Designing a minibinder against a transcriptional regulator

How do you grip a surface that is mostly helix and crowded with charge? That is the chemical problem this transcriptional regulator poses. Arginines stand among glutamines, acids and small residues, with few large hydrophobic side chains. Polar groups like these are comfortable in water, so a binder that covers them has to offer something in return.

Here is the target: MVGYAGTKETVLARLRRIEGQVRGLHRMVEQDTYCIDVLTQISAATRALEAVALNLLEEHLRHCVHDAITAGGPEAEEKITEAADAIRRLVRS

And here is our starting minibinder, 89 residues long: QKRAKKYEIEITLKDPNGDVDDADVIFYDIDDAIEDIEQALRHAKKQNQDITLRVKVDGKVLEKSVPSSELTDSTISEIVSAFKKFLSQ

Folding the sequences together gives this model.
Amino acid sequence: MVGYAGTKETVLARLRRIEGQVRGLHRMVEQDTYCIDVLTQISAATRALEAVALNLLEEHLRHCVHDAITAGGPEAEEKITEAADAIRRLVRS
Amino acid sequence: QKRAKKYEIEITLKDPNGDVDDADVIFYDIDDAIEDIEQALRHAKKQNQDITLRVKVDGKVLEKSVPSSELTDSTISEIVSAFKKFLSQ
Repeated sequence: MVGYAGTKETVLARLRRIEGQVRGLHRMVEQDTYCIDVLTQISAATRALEAVALNLLEEHLRHCVHDAITAGGPEAEEKITEAADAIRRLVRS
Repeated sequence: QKRAKKYEIEITLKDPNGDVDDADVIFYDIDDAIEDIEQALRHAKKQNQDITLRVKVDGKVLEKSVPSSELTDSTISEIVSAFKKFLSQ
């Protein structure tokens, strides 16, 4: 079971919305839209992508904890280390 | 530079397990906004979720809450039509 299989449809729906936001950005620049409105839209798309990243990380961590508990031994330690590294990357981003 | 008309869409989904998913999206094109509204409704139907759509344009708000049991192809078409009319004013 992959780390985000149970949330795939939600992730795809969020990504589809982000596609729409980016299409809107392209249109806004083509039409010489006021720059602050363009910057606001960029910020919204960035926050939307960050939400997707957090969702994927959360699902990955849930799977890693479950697999570690099930596996035991050295494989469990590898899963925990992988999860810790993912958290460090997110916190430091 | 001209100011773009802003279409704000707030979506709240609640599945049968009680999990809640919120999303706020801004569009600057009416067709993109309508597409997002329709896709959100079809997603909620597919996932058996209750959906609340709160849509804002020019300071005006239209909100519709639909239990998953009432999400059919017919009701989705009616809701999309209502939002099209609202956004086009």

Every structure and every effect on binding comes from computation, and none has been measured. Mutations are always in the binder. We compare each candidate with the reference, the best design so far, and carry its mutations forward only if it ranks higher. The first reference is the starting design, which the prediction cannot place reliably on the target.

1. We begin with lysine 2 to proline, near the N-terminus, and histidine 43 to aspartate, in the first helix. The ranking is essentially unchanged. Both positions lose a potentially positive side chain, but neither design settles on the target, so we have no contacts to compare.

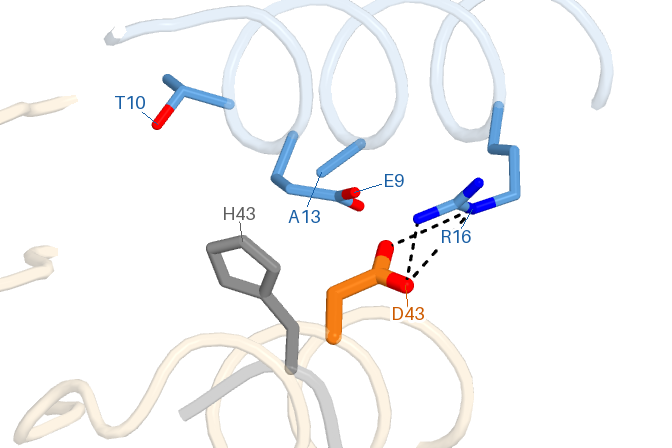
Histidine 43 to aspartate, with the old side chain gray, the new one orange and the target's Glu9, Thr10, Ala13 and Arg16 blue. Throughout, dashed lines are the polar contacts of just the one model drawn; the text follows the consensus of the predictions, so the two can differ.

2. Next is aspartate 36 to isoleucine, in the same helix, and it is predicted to be harmless. Trading a charge for a branched hydrocarbon leaves the binding mode as uncertain as before.

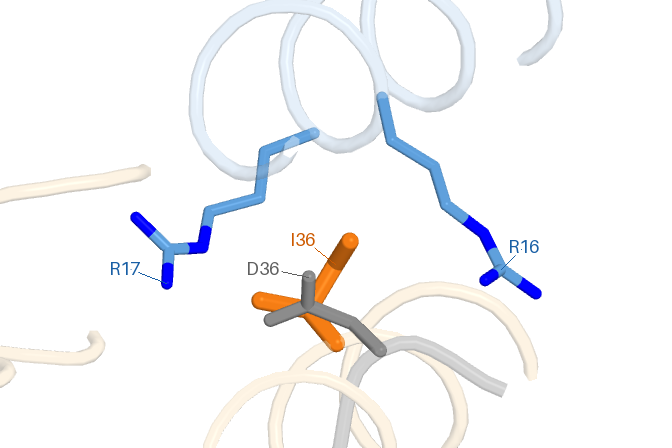
Aspartate 36 to isoleucine, with the target's Arg16 and Arg17.

3. Aspartate 22 to glutamate, in the second strand, makes no real difference to the ranking. The same charge reaches one carbon farther, and still no definite interface appears.

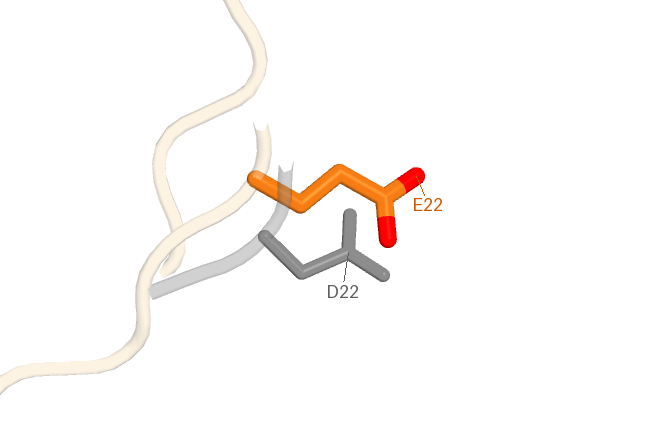
Aspartate 22 to glutamate, with no target residue close enough to draw.

4. Now take valine 25 to glutamate, in the second strand, with glutamine 39 to arginine, in the first helix. This candidate ranks lower. Valine favors strands, so losing it may cost something, but we have no dependable contacts to test that idea.

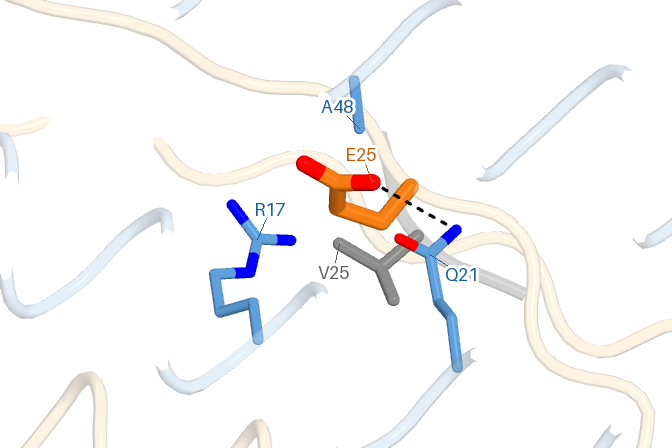
Valine 25 to glutamate, with the target's Arg17, Gln21 and Ala48.

5. Arginine 3 to methionine, in the N-terminal loop, and alanine 40 to leucine, in the first helix, are together expected to hurt. One removes a charge and the other adds bulk. With the complex unresolved, we cannot say which matters.

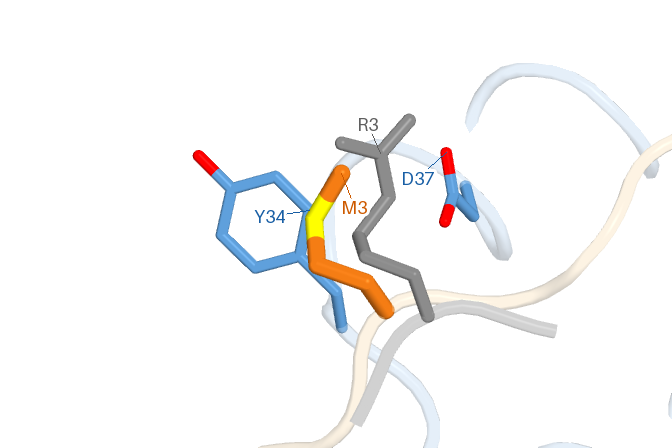
Arginine 3 to methionine, with the target's Tyr34 and Asp37.

6. With aspartate 32 to asparagine, in the first helix, predicted binding stays about level. The amide keeps the shape and drops the charge, and the binder remains without a clear position.

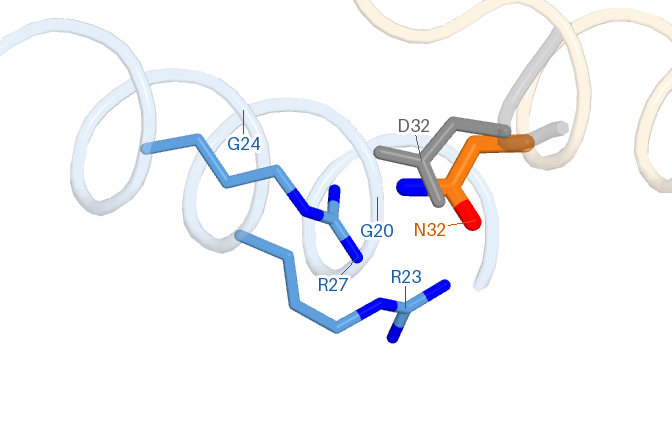
Aspartate 32 to asparagine, with the target's Gly20, Arg23, Gly24 and Arg27.

7. Lysine 2 to proline returns, now with glutamine 47 to methionine in the first helix. The pair is predicted to be neutral. A stiffer tail and a more hydrophobic helix yield no interface we can interpret.

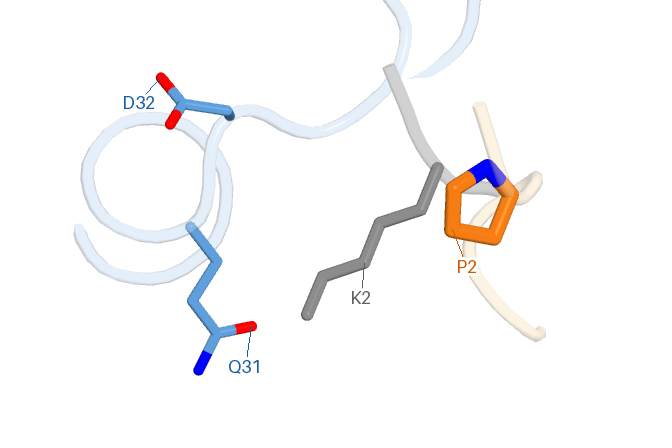
Lysine 2 to proline, with the target's Gln31 and Asp32.

8. Here we have phenylalanine 27 to tyrosine, in the second strand, and aspartate 32 to glutamate, in the helix. The candidate ranks alongside the reference. An extra hydroxyl and a longer acid leave the placement in doubt.

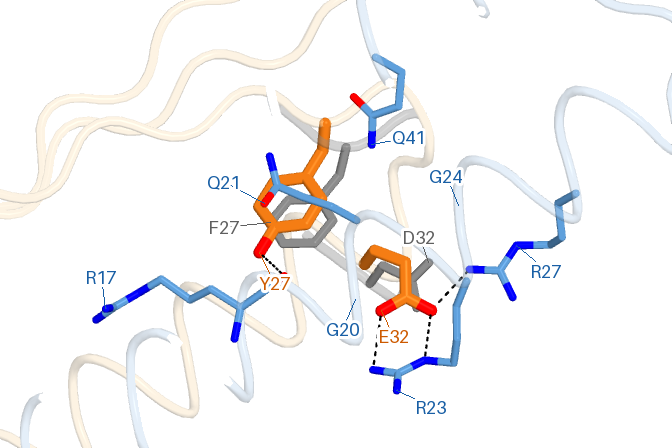
Phenylalanine 27 to tyrosine and aspartate 32 to glutamate, with target residues including Gly20, Gln21, Arg23 and Arg27.

9. For aspartate 21 to isoleucine, in the second strand, plus aspartate 36 to asparagine, in the helix, predicted binding is weaker. Shedding acids could be costly against so many target arginines, though no contacts support this, and the earlier isoleucine at 36 was tolerated.

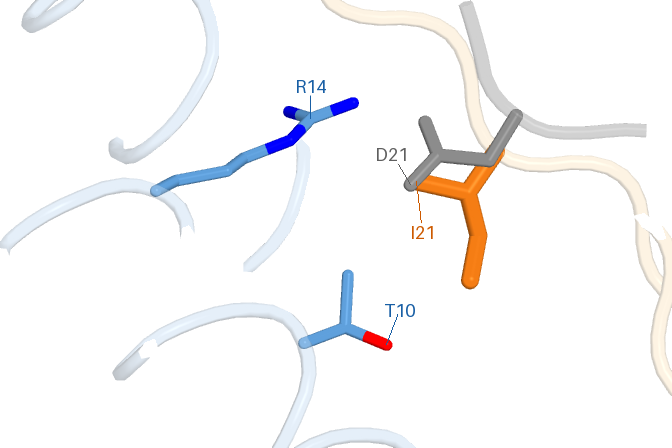
Aspartate 21 to isoleucine, with the target's Thr10 and Arg14.

10. Arginine 3 to histidine comes with tyrosine 28 to tryptophan, in the loop after the second strand. The ranking hardly moves. Even with the larger ring, the prediction finds no convincing way to dock the binder.

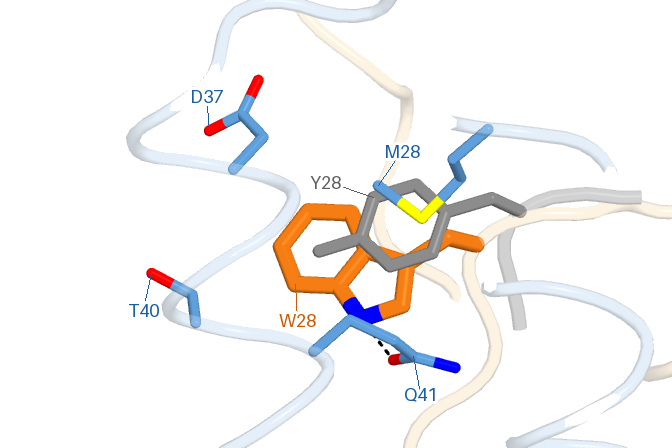
Tyrosine 28 to tryptophan, with the target's Met28, Asp37, Thr40 and Gln41.

11. Alanine 23 to glutamine, in the second strand, comes with tyrosine 28 to phenylalanine. This candidate ranks higher and becomes the reference, and now we have a defined interface. The binder's Gln23 lies against the target's Arg14 and hydrogen-bonds to its Arg17, something alanine's methyl cannot do. The binder's Phe28 nestles among the target's Met28, Asp37, Thr40 and Gln41, plausibly more easily without a hydroxyl to accommodate. Either mutation, or both, could be responsible.

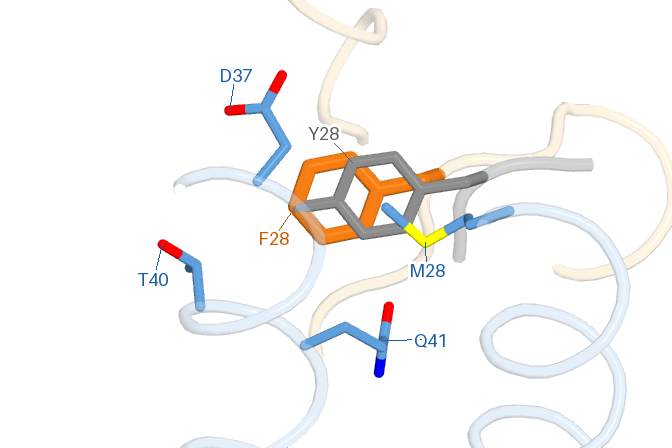
Tyrosine 28 to phenylalanine, with the target's Met28, Asp37, Thr40 and Gln41.

12. Consider lysine 2 to leucine, arginine 3 to histidine, glutamine 23 to methionine and alanine 40 to proline. The set is predicted to be harmful, and the defined binding mode disappears. In the reference, the binder's Lys2 and Ala40 only graze the target, while its Arg3 rests on the target's Tyr34 and forms a salt bridge with Asp37. Histidine probably cannot keep that bridge, methionine lacks Gln23's hydrogen-bonding amide, and proline tends to break helices. Any of these could explain the loss.

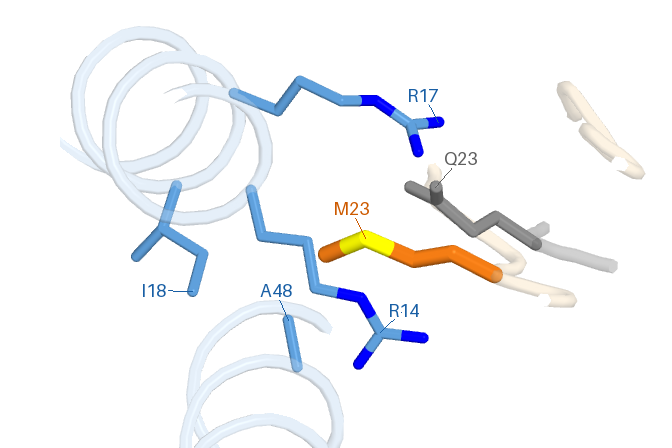
Glutamine 23 to methionine, with the target's Arg14, Arg17, Ile18 and Ala48.

13. With alanine 4 to aspartate, valine 25 to leucine, aspartate 32 to methionine and aspartate 36 to arginine, predicted binding is far weaker. The binder again has no settled position. Its Asp32 and Asp36 had formed salt bridges with the target's Arg27 and Arg17, and Val25 had leaned on Arg17 too. Both acids are gone, and an arginine would now face an arginine. Likewise, an acid replaces Ala4, whose backbone had bonded to the target's Asp37. Charge mismatch is a reasonable inference, though no mutation is isolated.

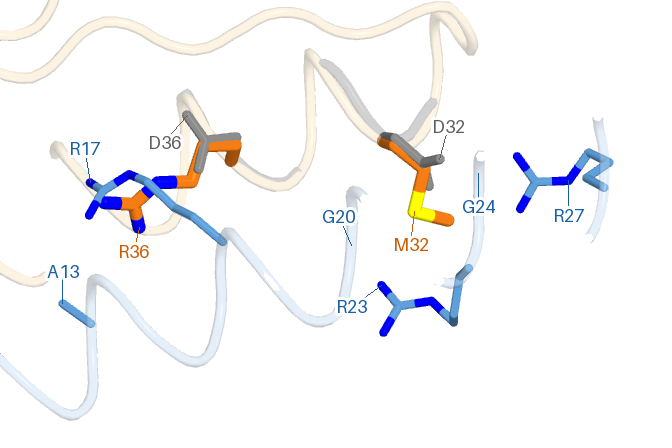
Aspartate 36 to arginine and aspartate 32 to methionine, laid onto the reference's pose, with target residues including Arg17, Arg23 and Arg27.

14. Aspartate 29 to methionine, in the loop before the first helix, is expected to help, and we keep it. The aspartate formed a salt bridge with the target's Arg27. Methionine gives that up, but still lies along Arg27 and also reaches the target's Met28. Elsewhere, the binder's Ile26 gains a backbone hydrogen bond to the target's Gln41, and Asp32 bonds to the backbone of target Gly24, while the binder's Lys46 loses its bridge to Glu9. Hydrophobic contact here seems worth more than an exposed ion pair.

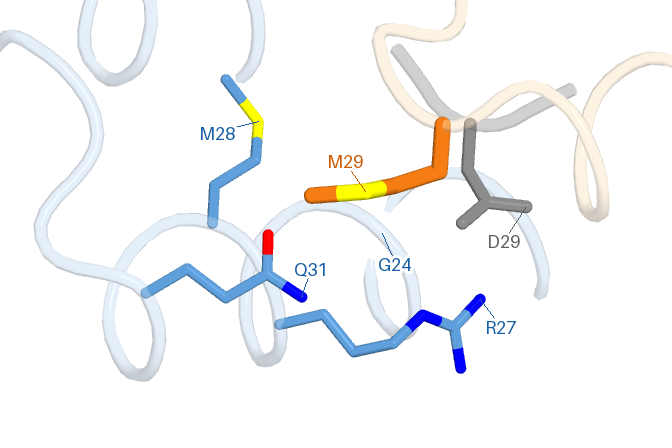
Aspartate 29 to methionine, with the target's Gly24, Arg27, Met28 and Gln31.

15. Glutamine 1 to proline, with isoleucine 11 to valine in the first strand, ranks higher and gives us a new reference. Glutamine had no lasting partner, whereas proline sets its ring against the target's Tyr34, a pairing proline often favors. Valine keeps isoleucine's contact with the target's Arg17. The binder's Ala4, Ile9 and Asp21 gain contacts with the target's Asp37, Arg17 and Thr10, respectively, while Gln23 and Asp32 lose hydrogen bonds. Proline is the tempting explanation, but it is never tested alone.

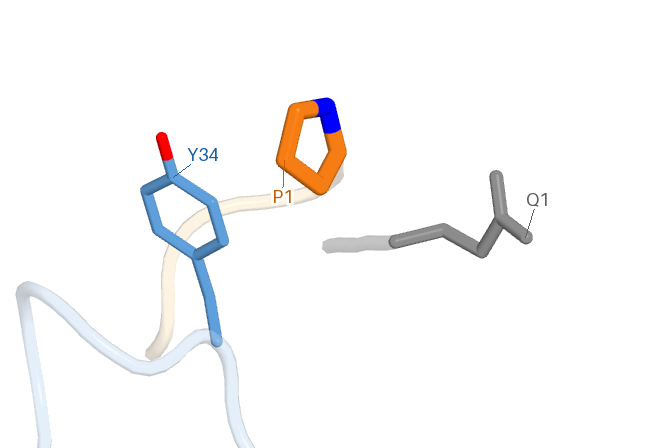
Glutamine 1 to proline, with the target's Tyr34.

16. Now come alanine 4 to leucine, isoleucine 26 to leucine, aspartate 36 to threonine and histidine 43 to aspartate. Predicted binding is about the same, so the reference stands. The binder's Leu4 reaches the target's Thr33, and Leu26, in the second strand, adds contact with Thr40. Threonine still touches the target's Arg17 but forfeits the salt bridge, while position 43 trades contact with the target's Ala13 for a bridge to Arg16. Gains and losses may simply cancel.

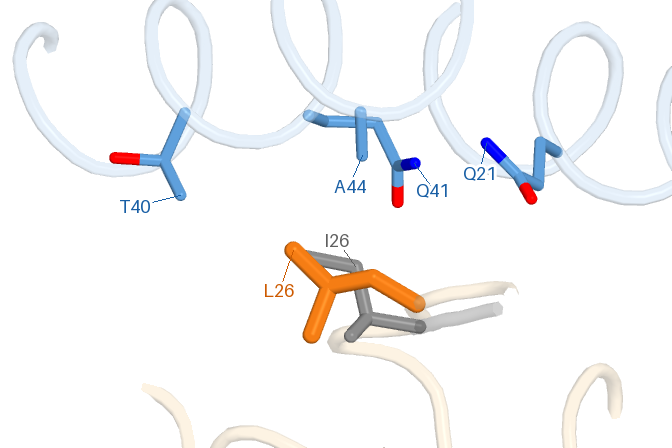
Isoleucine 26 to leucine, with the target's Gln21, Thr40, Gln41 and Ala44.

17. Alanine 40 to lysine, on its own, ranks far lower. The alanine has no persistent target contact, yet replacing it leaves the binder without a reliable placement. This helix position had earlier brushed the target's Arg17, so a long, positive side chain probably crowds or repels that arginine. The leucine and proline tried here also came in lower-ranking candidates, which fits a need for something small that leaves the helix intact.

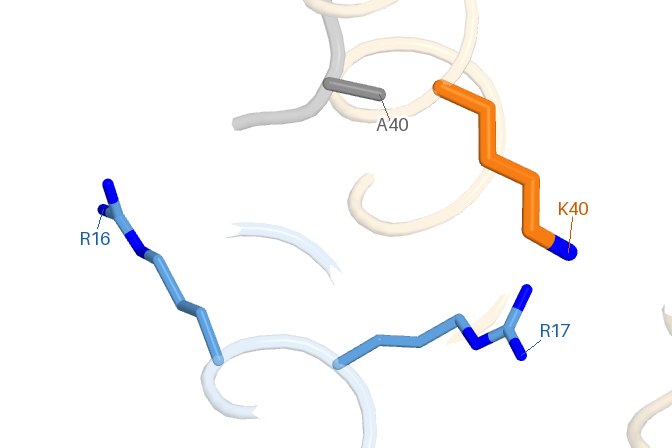
Alanine 40 to lysine, with the target's Arg16 and Arg17.

18. Arginine 3 to tyrosine, aspartate 24 to threonine, phenylalanine 27 to tyrosine and phenylalanine 28 to tyrosine are together predicted to be very harmful. The binder stays docked, so we can see what goes. Its Tyr3 keeps the target's Tyr34 but loses the salt bridge to Asp37. Position 24 only skims the target's Arg17, before and after. The binder's Tyr27 loses touch with the target's Gln21, Tyr28 with Thr40, and Ile26 with Gln21 and Ala44. The added hydroxyls may be lifting the strand away, and a new bridge from the binder's Asp36 to Arg16 does not compensate. The blame cannot be divided.

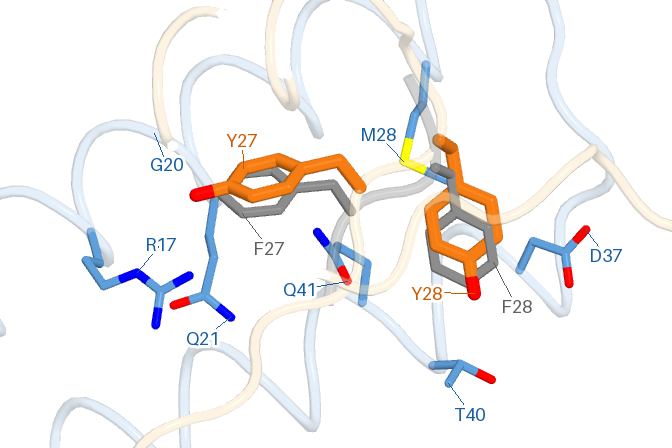
Phenylalanines 27 and 28 to tyrosine, with target residues including Gly20, Gln21, Met28, Thr40 and Gln41.

19. We turn to alanine 4 to leucine, valine 25 to leucine, isoleucine 26 to leucine and alanine 40 to serine. Predicted binding is stronger, and all four are kept. The binder's Leu4 retains its backbone bond to the target's Asp37 and now reaches Met28 and Thr33. Leu25 preserves contact with the target's Arg17 and Gln21, and Leu26 with Gln21, Gln41 and Ala44. The small Ser40 just brushes Arg17, to which the binder's Gln23 regains its hydrogen bond. Better hydrophobic fit is plausible, but Leu4 and Leu26 also appeared in candidate 16 without a net gain, so credit belongs to the combination.

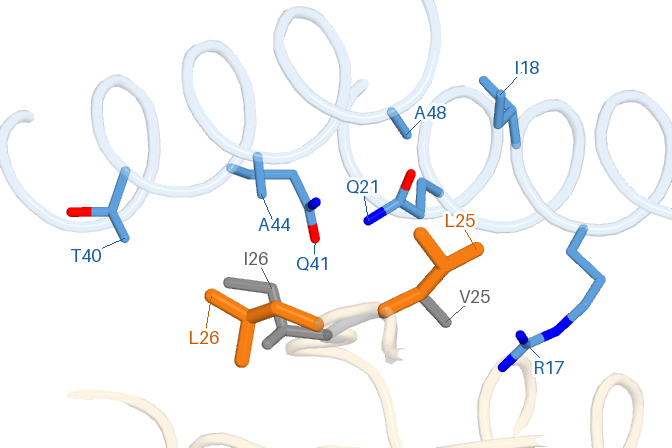
Valine 25 and isoleucine 26 to leucine, with target residues including Arg17, Gln21, Gln41 and Ala44.

That candidate is the best overall, combining the mutations of candidates 11, 14, 15 and 19. It ranks far above the start and has a confidently predicted interface.

Its sequence is: PKRLKKYEIEVTLKDPNGDVDDQDLLFFMIDDAIEDIEQSLRHAKKQNQDITLRVKVDGKVLEKSVPSSELTDSTISEIVSAFKKFLSQ

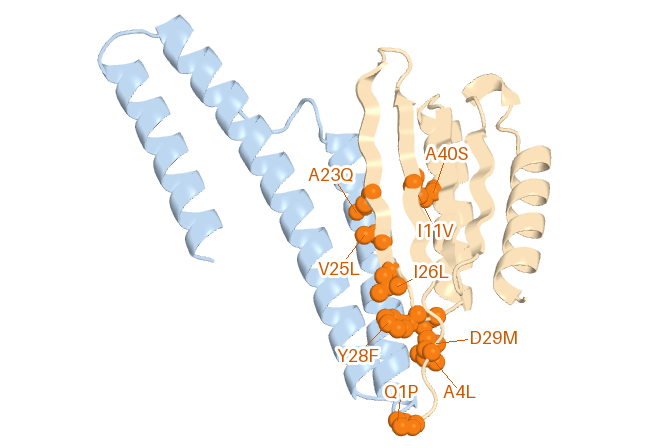
The final complex, with the target pale blue, the binder pale orange and side chains that differ from the start as orange spheres.

So what does this target want? The predictions favor a strand laid along its helical face. On the binder, that means an amide at 23 for the target's Arg17, aliphatic side chains at 11 and 25 against the same arginine, and a leucine at 26 whose backbone bonds to the target's Gln21 and Gln41. Phenylalanine at 27 covers the target's Gly20 and Gln21, while Phe28, Met29 and Leu4 gather around the target's Met28.

Around that center, the predictions favor matched charges. The binder's Asp21 pairs with the target's Arg14, Asp32 with Arg23 and Arg27, Glu35 with Arg23, and Asp36 with Arg17. At the N-terminus, the binder's Arg3 pairs with the target's Asp37 and joins Pro1 against Tyr34.

The clearest thing to avoid is lysine at binder position 40, where alanine or serine fits. Combined mutations give more tentative warnings against arginine at 36, an acid at 4, tyrosines at 27 and 28, and the loss of Arg3. And as methionine at 29 shows, the predictions can favor giving up a salt bridge when a hydrophobic neighbor is within reach.